# Reading an antibody interface on a YdhG-like protein

The starting design is an antibody Fv set against a largely helical face of a YdhG-like domain-containing protein. Every structure and outcome here comes from a computational model, plausible but untested by experiment.

Target sequence: MGKSVHDLLYDIRQLGEMQFRIIEAVRAVTMETIAPLEEEVKYGGILFTSGVQFGGVFAYKEHVSVEFSQGAKLDDRYGLLEGTGKGRRHLKLRSLSDISAKKLAFYLPLALQAARNCA

Starting design: VH: QVQLVQSGGGVVQPGRSLKLSCLASGYDIDVFSTNWVKQRPGRGLEWIGRITGELDRAHYNQDFKDRFTISRDKSKNTLYLQMNSLRPEDTAVYYCARTFTSSGLDWGQGTLVTVSS VL: DIQMTQSPSTLSASVGDRVTITCKASENINDYLSWYQQKPGKAPKLLIYGIKLLETGVPSRFSGSGSGTDFTLTISSLQPDDFATYYCGQNKGRLVTFGQGTKVEVK

The predicted pose of the binder on its target:
């Protein structure tokens, strides 16, 4: 029996109000940018799928991480993606303003396209 | 504190145009989308459309997309609803509302538009 | 487009009554469901988002339940301030739609 998104959000809010607000904003931006969107609670975060799993969002003590499964393969023209290795990259968000400053809405469709190309 | 202060309403003749304004404060309009909603007297809520943050992309209810345009001026933190070819059935209160959570909206005070000859 | 159907259209109740309003979506909307209260001459006010999460400052007598396509707003003990019109709204994807509203009026 998996945890619902509601139950996860309750837990995240206990971790920190800012993490809760950032995750909710990431969900809103992702839903408005990617259609269709499916969400699944896994690994203590929310995984994003649109025909293929392409990323997720995870709350930590000091930040929220948006992960892109095939981020190494997308056009990172702003140089804002972090991480090493063959595929996964991420954005670290420490405030609501980081969502726009780190170009989340720009990266989301590219992350989906990259994941589709590798499927 | 989030505030959406609306202006630009009034009485106009059929066939004319009107541009409504919504001054936003207390949130980042590059992050949170802003919606426009119509409510005719004694009627329910009808979504017109929204403009998304960073990408500056608008999405519309099909019923409005031919006459209404949503835009913004980031330097003024202001959202706009341009209404063209107005008809008597466009008489309504118009709200701007920001997407606050994954499912919830925060609303401005509304602006009355009356289309009458 | 996703259609939202509320029932009843009008509900007469007395202070202290338990009030239940239902909202049905034409397709699965996951948890992208909110409830609004509107009083005459005022903008709608967000009560509940994500099916059951109360907005700050909303009294605990308000609760939400449901899943998928069938959703319920409950007022456990109606107060004088609760006579108003209530709307559900869905925000799945790029389109927003609202129920037609439920007016809760004094019996």
């Amino acid at each position: 029996m998996g945890k619902s998104v509601h139950d996860l959000l309750y837990d995240i809010r206990q971790l920190g109000e800012m993490q809760f607000r950032i995750i909710e904003a990431v969900r809103a931006v992702t839903m408005e940018t990617i259609a269709p969107l499916e969400e699944e609670v896994k690994y203590g975060g929310i995984l994003f799928t649109s025909g293929v799993q392409f990323g997720g969002v995870f709350a930590y003590k000091e930040h929220v991480s948006v992960e892109f499964s095939q981020g190494a393969k997308l056009d990172d023209r702003y140089g804002l993606l972090e991480g090493t290795g063959k595929g996964r990259r991420h954005l670290k968000l420490r405030s609501l303003s980081d969502i726009s400053a780190k170009k989340l809405a720009f990266y989301l469709p590219l992350a989906l396209q990259a994941a589709r190309n590798c499927a | 504190q989030v505030q959406l202060v609306q202006s630009g309403g009034g009485v106009v003749q059929p066939g004319r145009s009107l541009k409504l304004s919504c001054l936003a404060s207390g949130y980042d309009i590059d992050v949170f989308s802003t919606n426009w909603v119509k409510q005719r007297p004694g009627r329910g809520l009808e979504w017109i459309g929204r403009i998304t943050g960073e990408l500056d992309r608008a999405h519309y209810n099909q019923d409005f997309k031919d006459r209404f345009t949503i835009s913004r001026d980031k330097s003024k933190n202001t959202l706009y609803l341009q209404m063209n070819s107005l008809r008597p059935e466009d008489t309504a209160v118009y709200y701007c509302a920001r997407t606050f959570t994954s499912s919830g909206l925060d609303w401005g005070q509304g602006t009355l538009v009356t289309v009458s000859s | 487009d996703i259609q939202m159907t509320q029932s009843p259209s009008t509900l007469s109740a007395s202070v202290g009554d338990r009030v239940t309003i239902t909202c049905k979506a034409s397709e699965n909307i996951n948890d992208y469901l909110s409830w609004y209260q509107q009083k005459p001459g005022k903008a709608p006010k967000l009560l509940i988002y994500g099916i059951k999460l109360l907005e700050t400052g909303v009294p605990s007598r308000f609760s939400g339940s449901g899943s998928g396509t069938d959703f319920t707003l409950t007022i456990s003990s109606l107060q004088p301030d609760d006579f108003a019109t209530y709307y559900c709204g869905q925000n799945k994807g790029r389109l927003v739609t609202f129920g037609q509203g439920t007016k809760v009026e004094v019996k």

Residues are numbered sequentially along each chain, not by an antibody scheme. Heavy Phe32 rests against target Ala25 and Leu96, while heavy Ser33 and Arg50 engage target Glu32. Heavy Ser102 hydrogen-bonds to target Glu24 and Arg27, and light Asp31 forms a salt bridge with that arginine. Each round is compared with the baseline, the best design so far.

## Around target Glu24, Ala25 and Met31

What happens in round 1, with light p.Tyr32Asp + p.Tyr49Asn?

The pair is expected to reduce affinity sharply, and no reliable pose emerges. Light Tyr32 normally covers target Met31 and hydrogen-bonds to target Glu39, while framework Tyr49 grazes target Arg13 and Phe20. Aspartate may remove that cover and repel the glutamate.

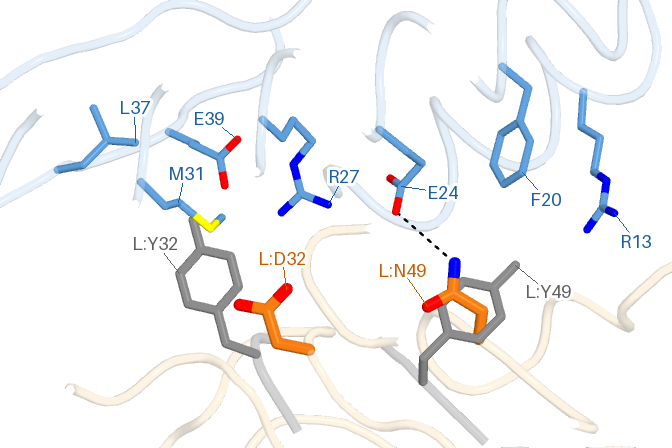
Light p.Tyr32Asp + p.Tyr49Asn near target Phe20, Met31 and Glu39, with old side chains gray, new ones orange and target residues blue. Each close-up shows one of several predicted models, with close polar atoms joined by dashes; the text counts only contacts that most of the models share.

How does heavy p.Phe32His + p.Ser102Gln fare in round 2?

It is a large predicted loss. Heavy His32 only brushes target Ala25 and loses Leu96, suggesting that a polar ring suits this nonpolar patch poorly. Heavy Gln102, in CDR-H3, gives up serine's hydrogen bonds for faint contact with target Leu9, Glu24 and Arg27.

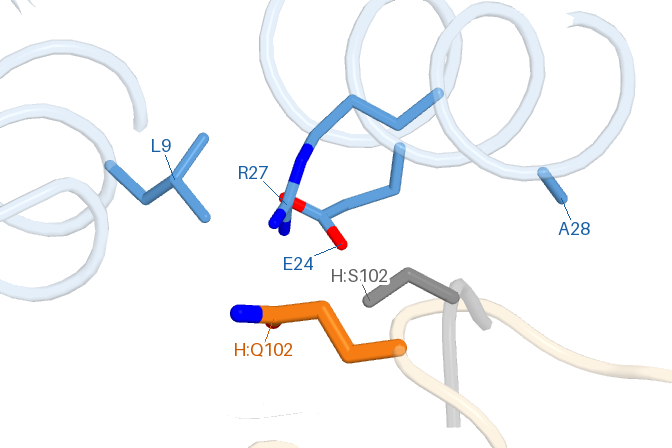
Heavy p.Ser102Gln beside target Leu9, Glu24 and Arg27.

What follows from heavy p.Ser102Asp + light p.Tyr32Arg in round 3?

The calculation strongly disfavors it and cannot place the binder with confidence. Each new charge could find a partner, but target Glu24 could also repel the aspartate, and target Arg27 the arginine.

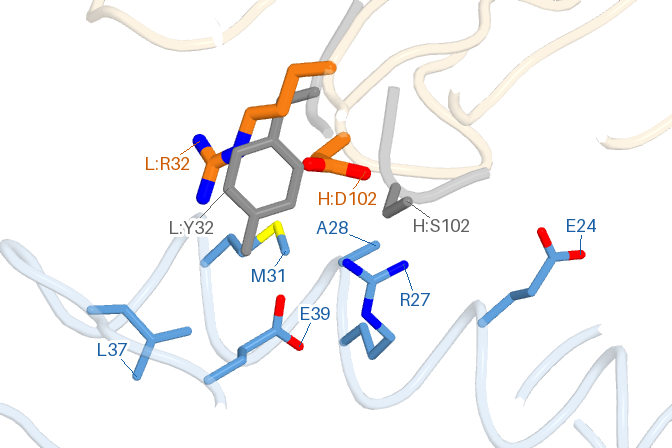
Heavy p.Ser102Asp + light p.Tyr32Arg among target Glu24, Arg27, Met31 and Glu39.

Round 4 brings heavy p.Phe32Tyr + p.His59Leu; what is the effect?

This design is expected to be a weaker binder. Heavy Tyr32 keeps phenylalanine's contacts, while heavy Leu59 loses histidine's slight touch on target Glu32. In CDR-H2, heavy Glu54 and Leu55 also lose contact with target Lys103 and Ala105, respectively. Either swap could be responsible.

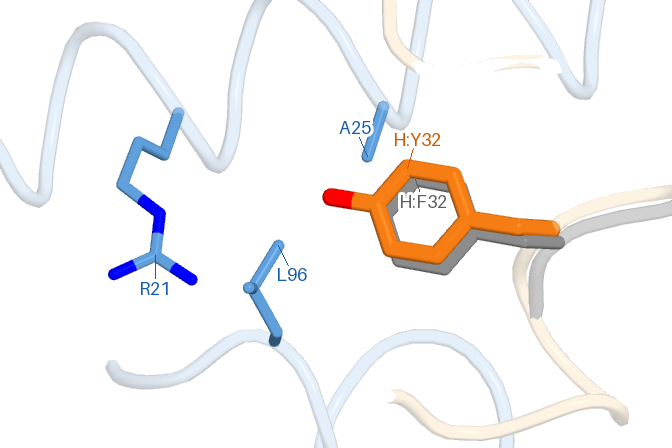
Heavy p.Phe32Tyr beside target Ala25 and Leu96.

What does round 5 show for heavy p.Leu55Ile + p.Ser102Arg?

It is predicted to destabilize the complex severely, leaving no dependable pose. Isoleucine changes the shape of the side chain lying against target Ala105. Arginine at heavy 102 may be too long and may repel target Arg27.

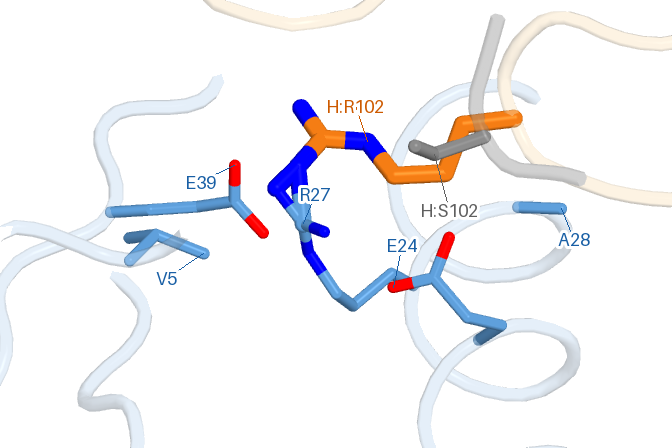
Heavy p.Ser102Arg near target Glu24, Arg27 and Glu39.

## Around target Arg27 and Glu32

In round 6, what comes of heavy p.Ser33Ile + light p.Asp31Tyr?

A large loss is predicted, and the binder shifts. Heavy Ile33 trades the hydrogen bond to target Glu32 for contact with Ala28. Light Tyr31 abandons the salt bridge to target Arg27 and lies against Ser4, Val5 and His6. New contacts, including a hydrogen bond from heavy Arg57 to the target Glu32 backbone, apparently cannot offset these losses and those at target Ile99, Lys103 and Ala105.

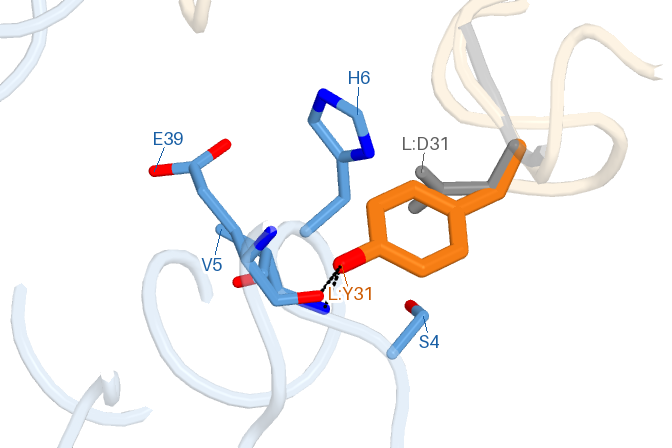
Light p.Asp31Tyr near target Ser4, Val5 and His6, with the old binder laid onto the new pose.

Where does light p.Asp31Gln + p.Gly50Tyr lead in round 7?

The result is expected to be a much weaker binder, with no convincing placement. Glutamine lacks the charge that pairs with target Arg27, and tyrosine may crowd a spot where glycine just reaches target His6.

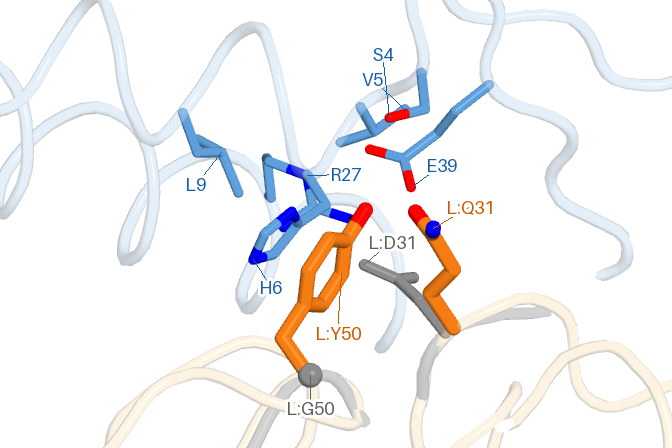
Light p.Asp31Gln + p.Gly50Tyr near target His6, Arg27 and Glu39.

How does round 8 turn out, with heavy p.Phe32Ser + p.Ser102Tyr?

The calculation disfavors it. Heavy Ser32 leaves the nonpolar patch uncovered, and heavy Tyr102 lies against target Leu9, Glu24 and Arg27 without serine's hydrogen bonds. Light Tyr32 and Tyr49 gain hydrogen bonds to target Arg27 and Glu24, respectively. A bulky residue can thus be accommodated at heavy 102, though this pair still loses ground.

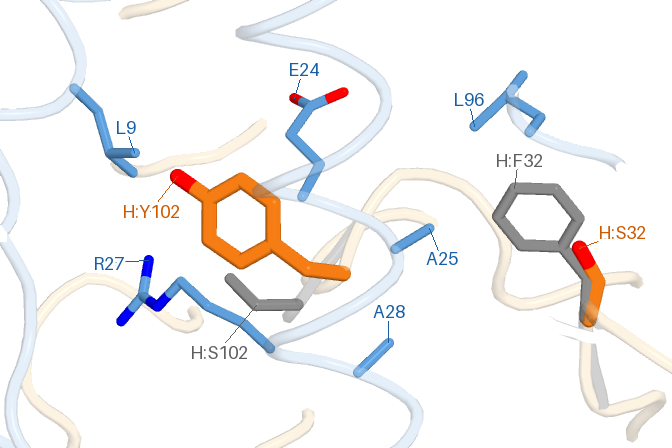
Heavy p.Phe32Ser + p.Ser102Tyr with target Glu24, Ala25, Arg27 and Leu96.

What about heavy p.Ser33Thr + p.Ser102Lys, in round 9?

Affinity is expected to fall steeply, and the pose is unresolved. Threonine retains a hydroxyl that could serve target Glu32, but adds a branch. Lysine, like arginine earlier, brings length and positive charge near target Arg27.

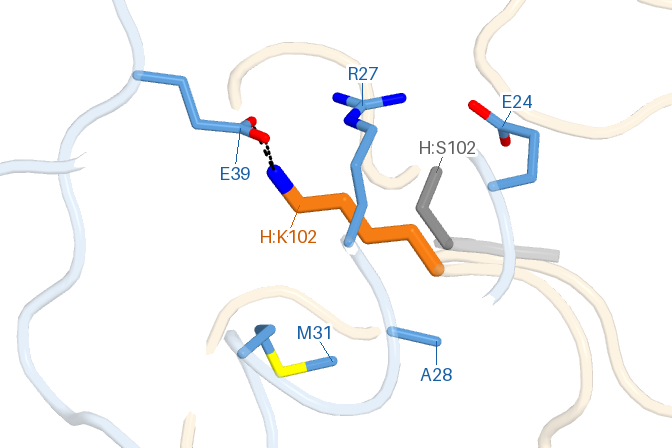
Heavy p.Ser102Lys near target Glu24, Arg27 and Glu39.

What does heavy p.Ser33Asn + light p.Gly93Trp do in round 10?

It is predicted to destabilize the complex. Heavy Asn33 only skims target Glu32. Light Trp93 reaches target Ala35, Pro36 and Leu37, where glycine grazed Met31 and Glu32. Hydrogen bonds appear elsewhere, but the heavy chain loses contacts with target Ala25, Ile99 and Lys103, so grip may be gained on one side at the other's expense.

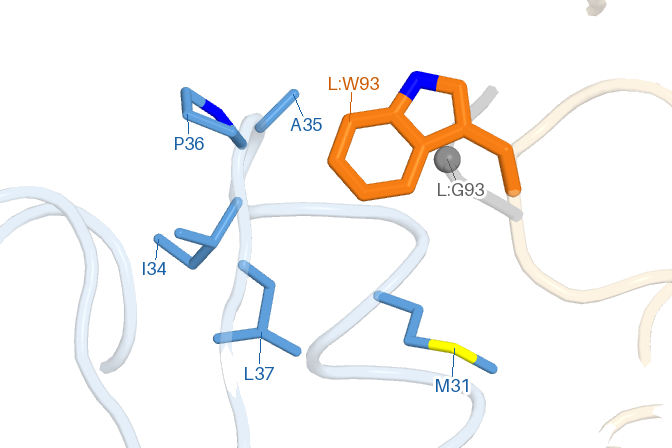
Light p.Gly93Trp beside target Ala35, Pro36 and Leu37.

How is heavy p.Ser33Lys + light p.Asp31Thr judged in round 11?

This is a large predicted loss, without a trustworthy pose. Lysine might seem a match for target Glu32, but heavy Arg50 already pairs with it and room may be short. Threonine cannot keep the salt bridge to target Arg27. The starting design remains the baseline.

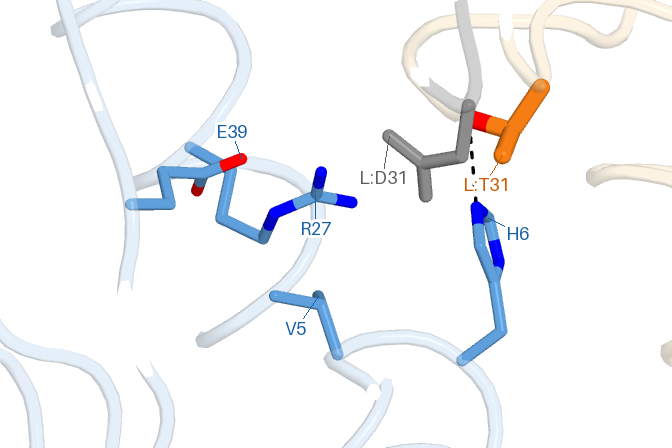
Light p.Asp31Thr near target His6, Arg27 and Glu39.

## Around target Ser100, His6 and Ala28

What results from heavy p.Glu54Gln + p.Ser102Ala in round 12?

The pair is expected to enhance affinity and becomes the baseline. Heavy Glu54 lay against target Lys103 and Ala105; glutamine instead meets target Ser100 and hydrogen-bonds to its backbone, plausibly because an amide can donate where a carboxylate cannot. Heavy Ala102 keeps contact with target Arg27, so serine's hydroxyl seems dispensable here. Neither swap can be credited alone.

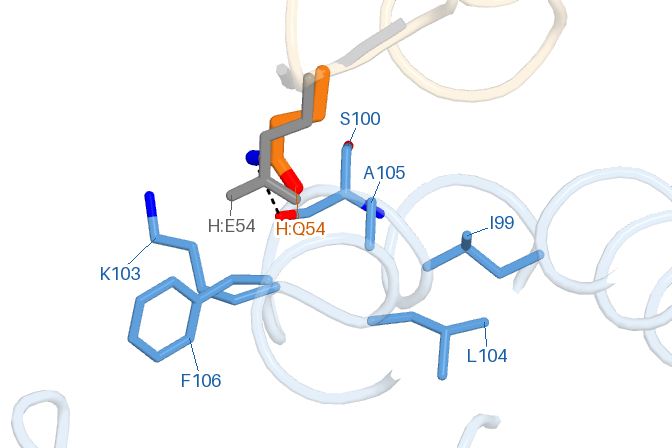
Heavy p.Glu54Gln near target Ser100, Lys103 and Ala105.

What does round 13 yield with heavy p.Thr101Ser + light p.Lys52Ala?

It is predicted to stabilize the complex, and both swaps are kept. Heavy Ser101 touches target Glu24 as threonine did. Light Ala52 retains little of lysine's contact with target His6 and loses its salt bridge to Asp7, while light Arg94 gains contact with target Ala35. That salt bridge appears expendable, but the contacts do not clearly explain the gain.

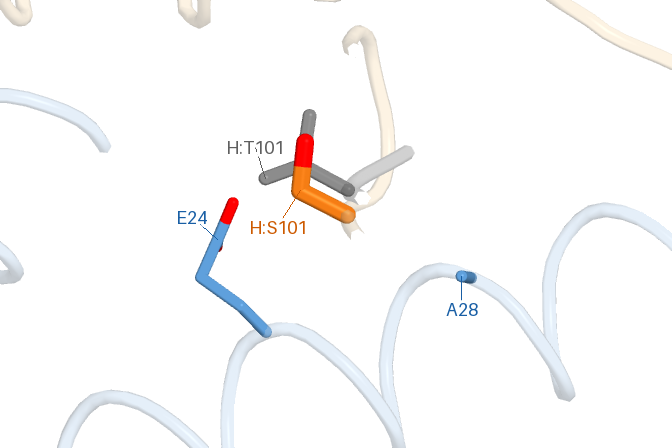
Heavy p.Thr101Ser beside target Glu24 and Ala28.

And heavy p.Thr99Val + light p.Val96Ile, in round 14?

The calculation favors this pair, and it carries forward. Heavy Val99 grazes target Ala28 and Glu32, just as threonine did, and light 96 has no consistent target contact before or after. Better packing within the antibody is possible, but the target contacts offer no explanation.

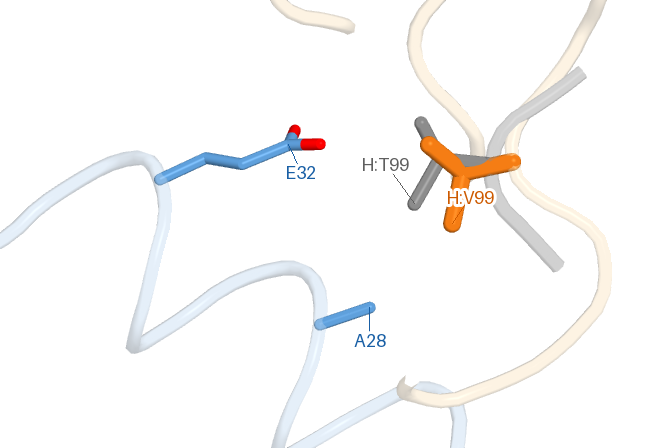
Heavy p.Thr99Val near target Ala28 and Glu32.

## The interface as a whole

The best design combines heavy p.Glu54Gln + p.Thr99Val + p.Thr101Ser + p.Ser102Ala with light p.Lys52Ala + p.Val96Ile. It is expected to be a much stronger binder than the start, and its interface is confidently modelled.

Final design: VH: QVQLVQSGGGVVQPGRSLKLSCLASGYDIDVFSTNWVKQRPGRGLEWIGRITGQLDRAHYNQDFKDRFTISRDKSKNTLYLQMNSLRPEDTAVYYCARVFSASGLDWGQGTLVTVSS VL: DIQMTQSPSTLSASVGDRVTITCKASENINDYLSWYQQKPGKAPKLLIYGIALLETGVPSRFSGSGSGTDFTLTISSLQPDDFATYYCGQNKGRLITFGQGTKVEVK

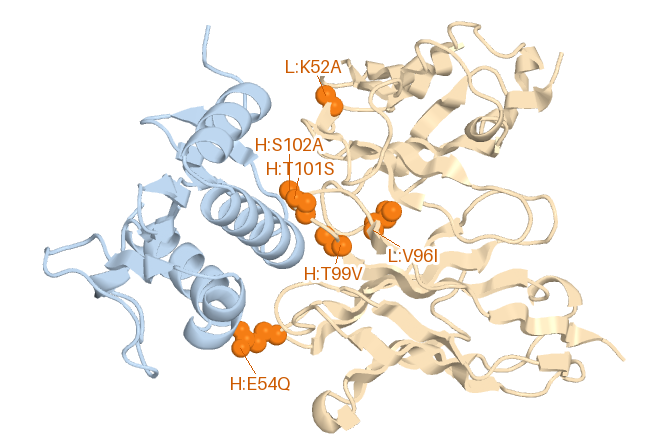
The final complex, with the target pale blue, the binder pale orange and side chains that differ from the start as orange spheres.

Because the swaps came in pairs, each single-position preference is an inference. The predictions favor phenylalanine at heavy 32 over target Ala25 and Leu96, with heavy Ser33 and Arg50 holding target Glu32. They favor small residues at heavy 101 and 102, where the final serine side chain and alanine backbone hydrogen-bond to target Glu24. Heavy 54 suits a neutral amide facing target Ser100, beside heavy Leu55 on target Ala105 and Phe106. The light chain is best served by an acid at 31 for target Arg27 and tyrosine at 32 for target Met31 and Glu39.

The predictions disfavor designs with charge or bulk at heavy 102, larger residues at heavy 33, charge at light 32, or the light Asp31 salt bridge removed. Large aromatics that reach new surface bring no predicted gain when established contacts are lost.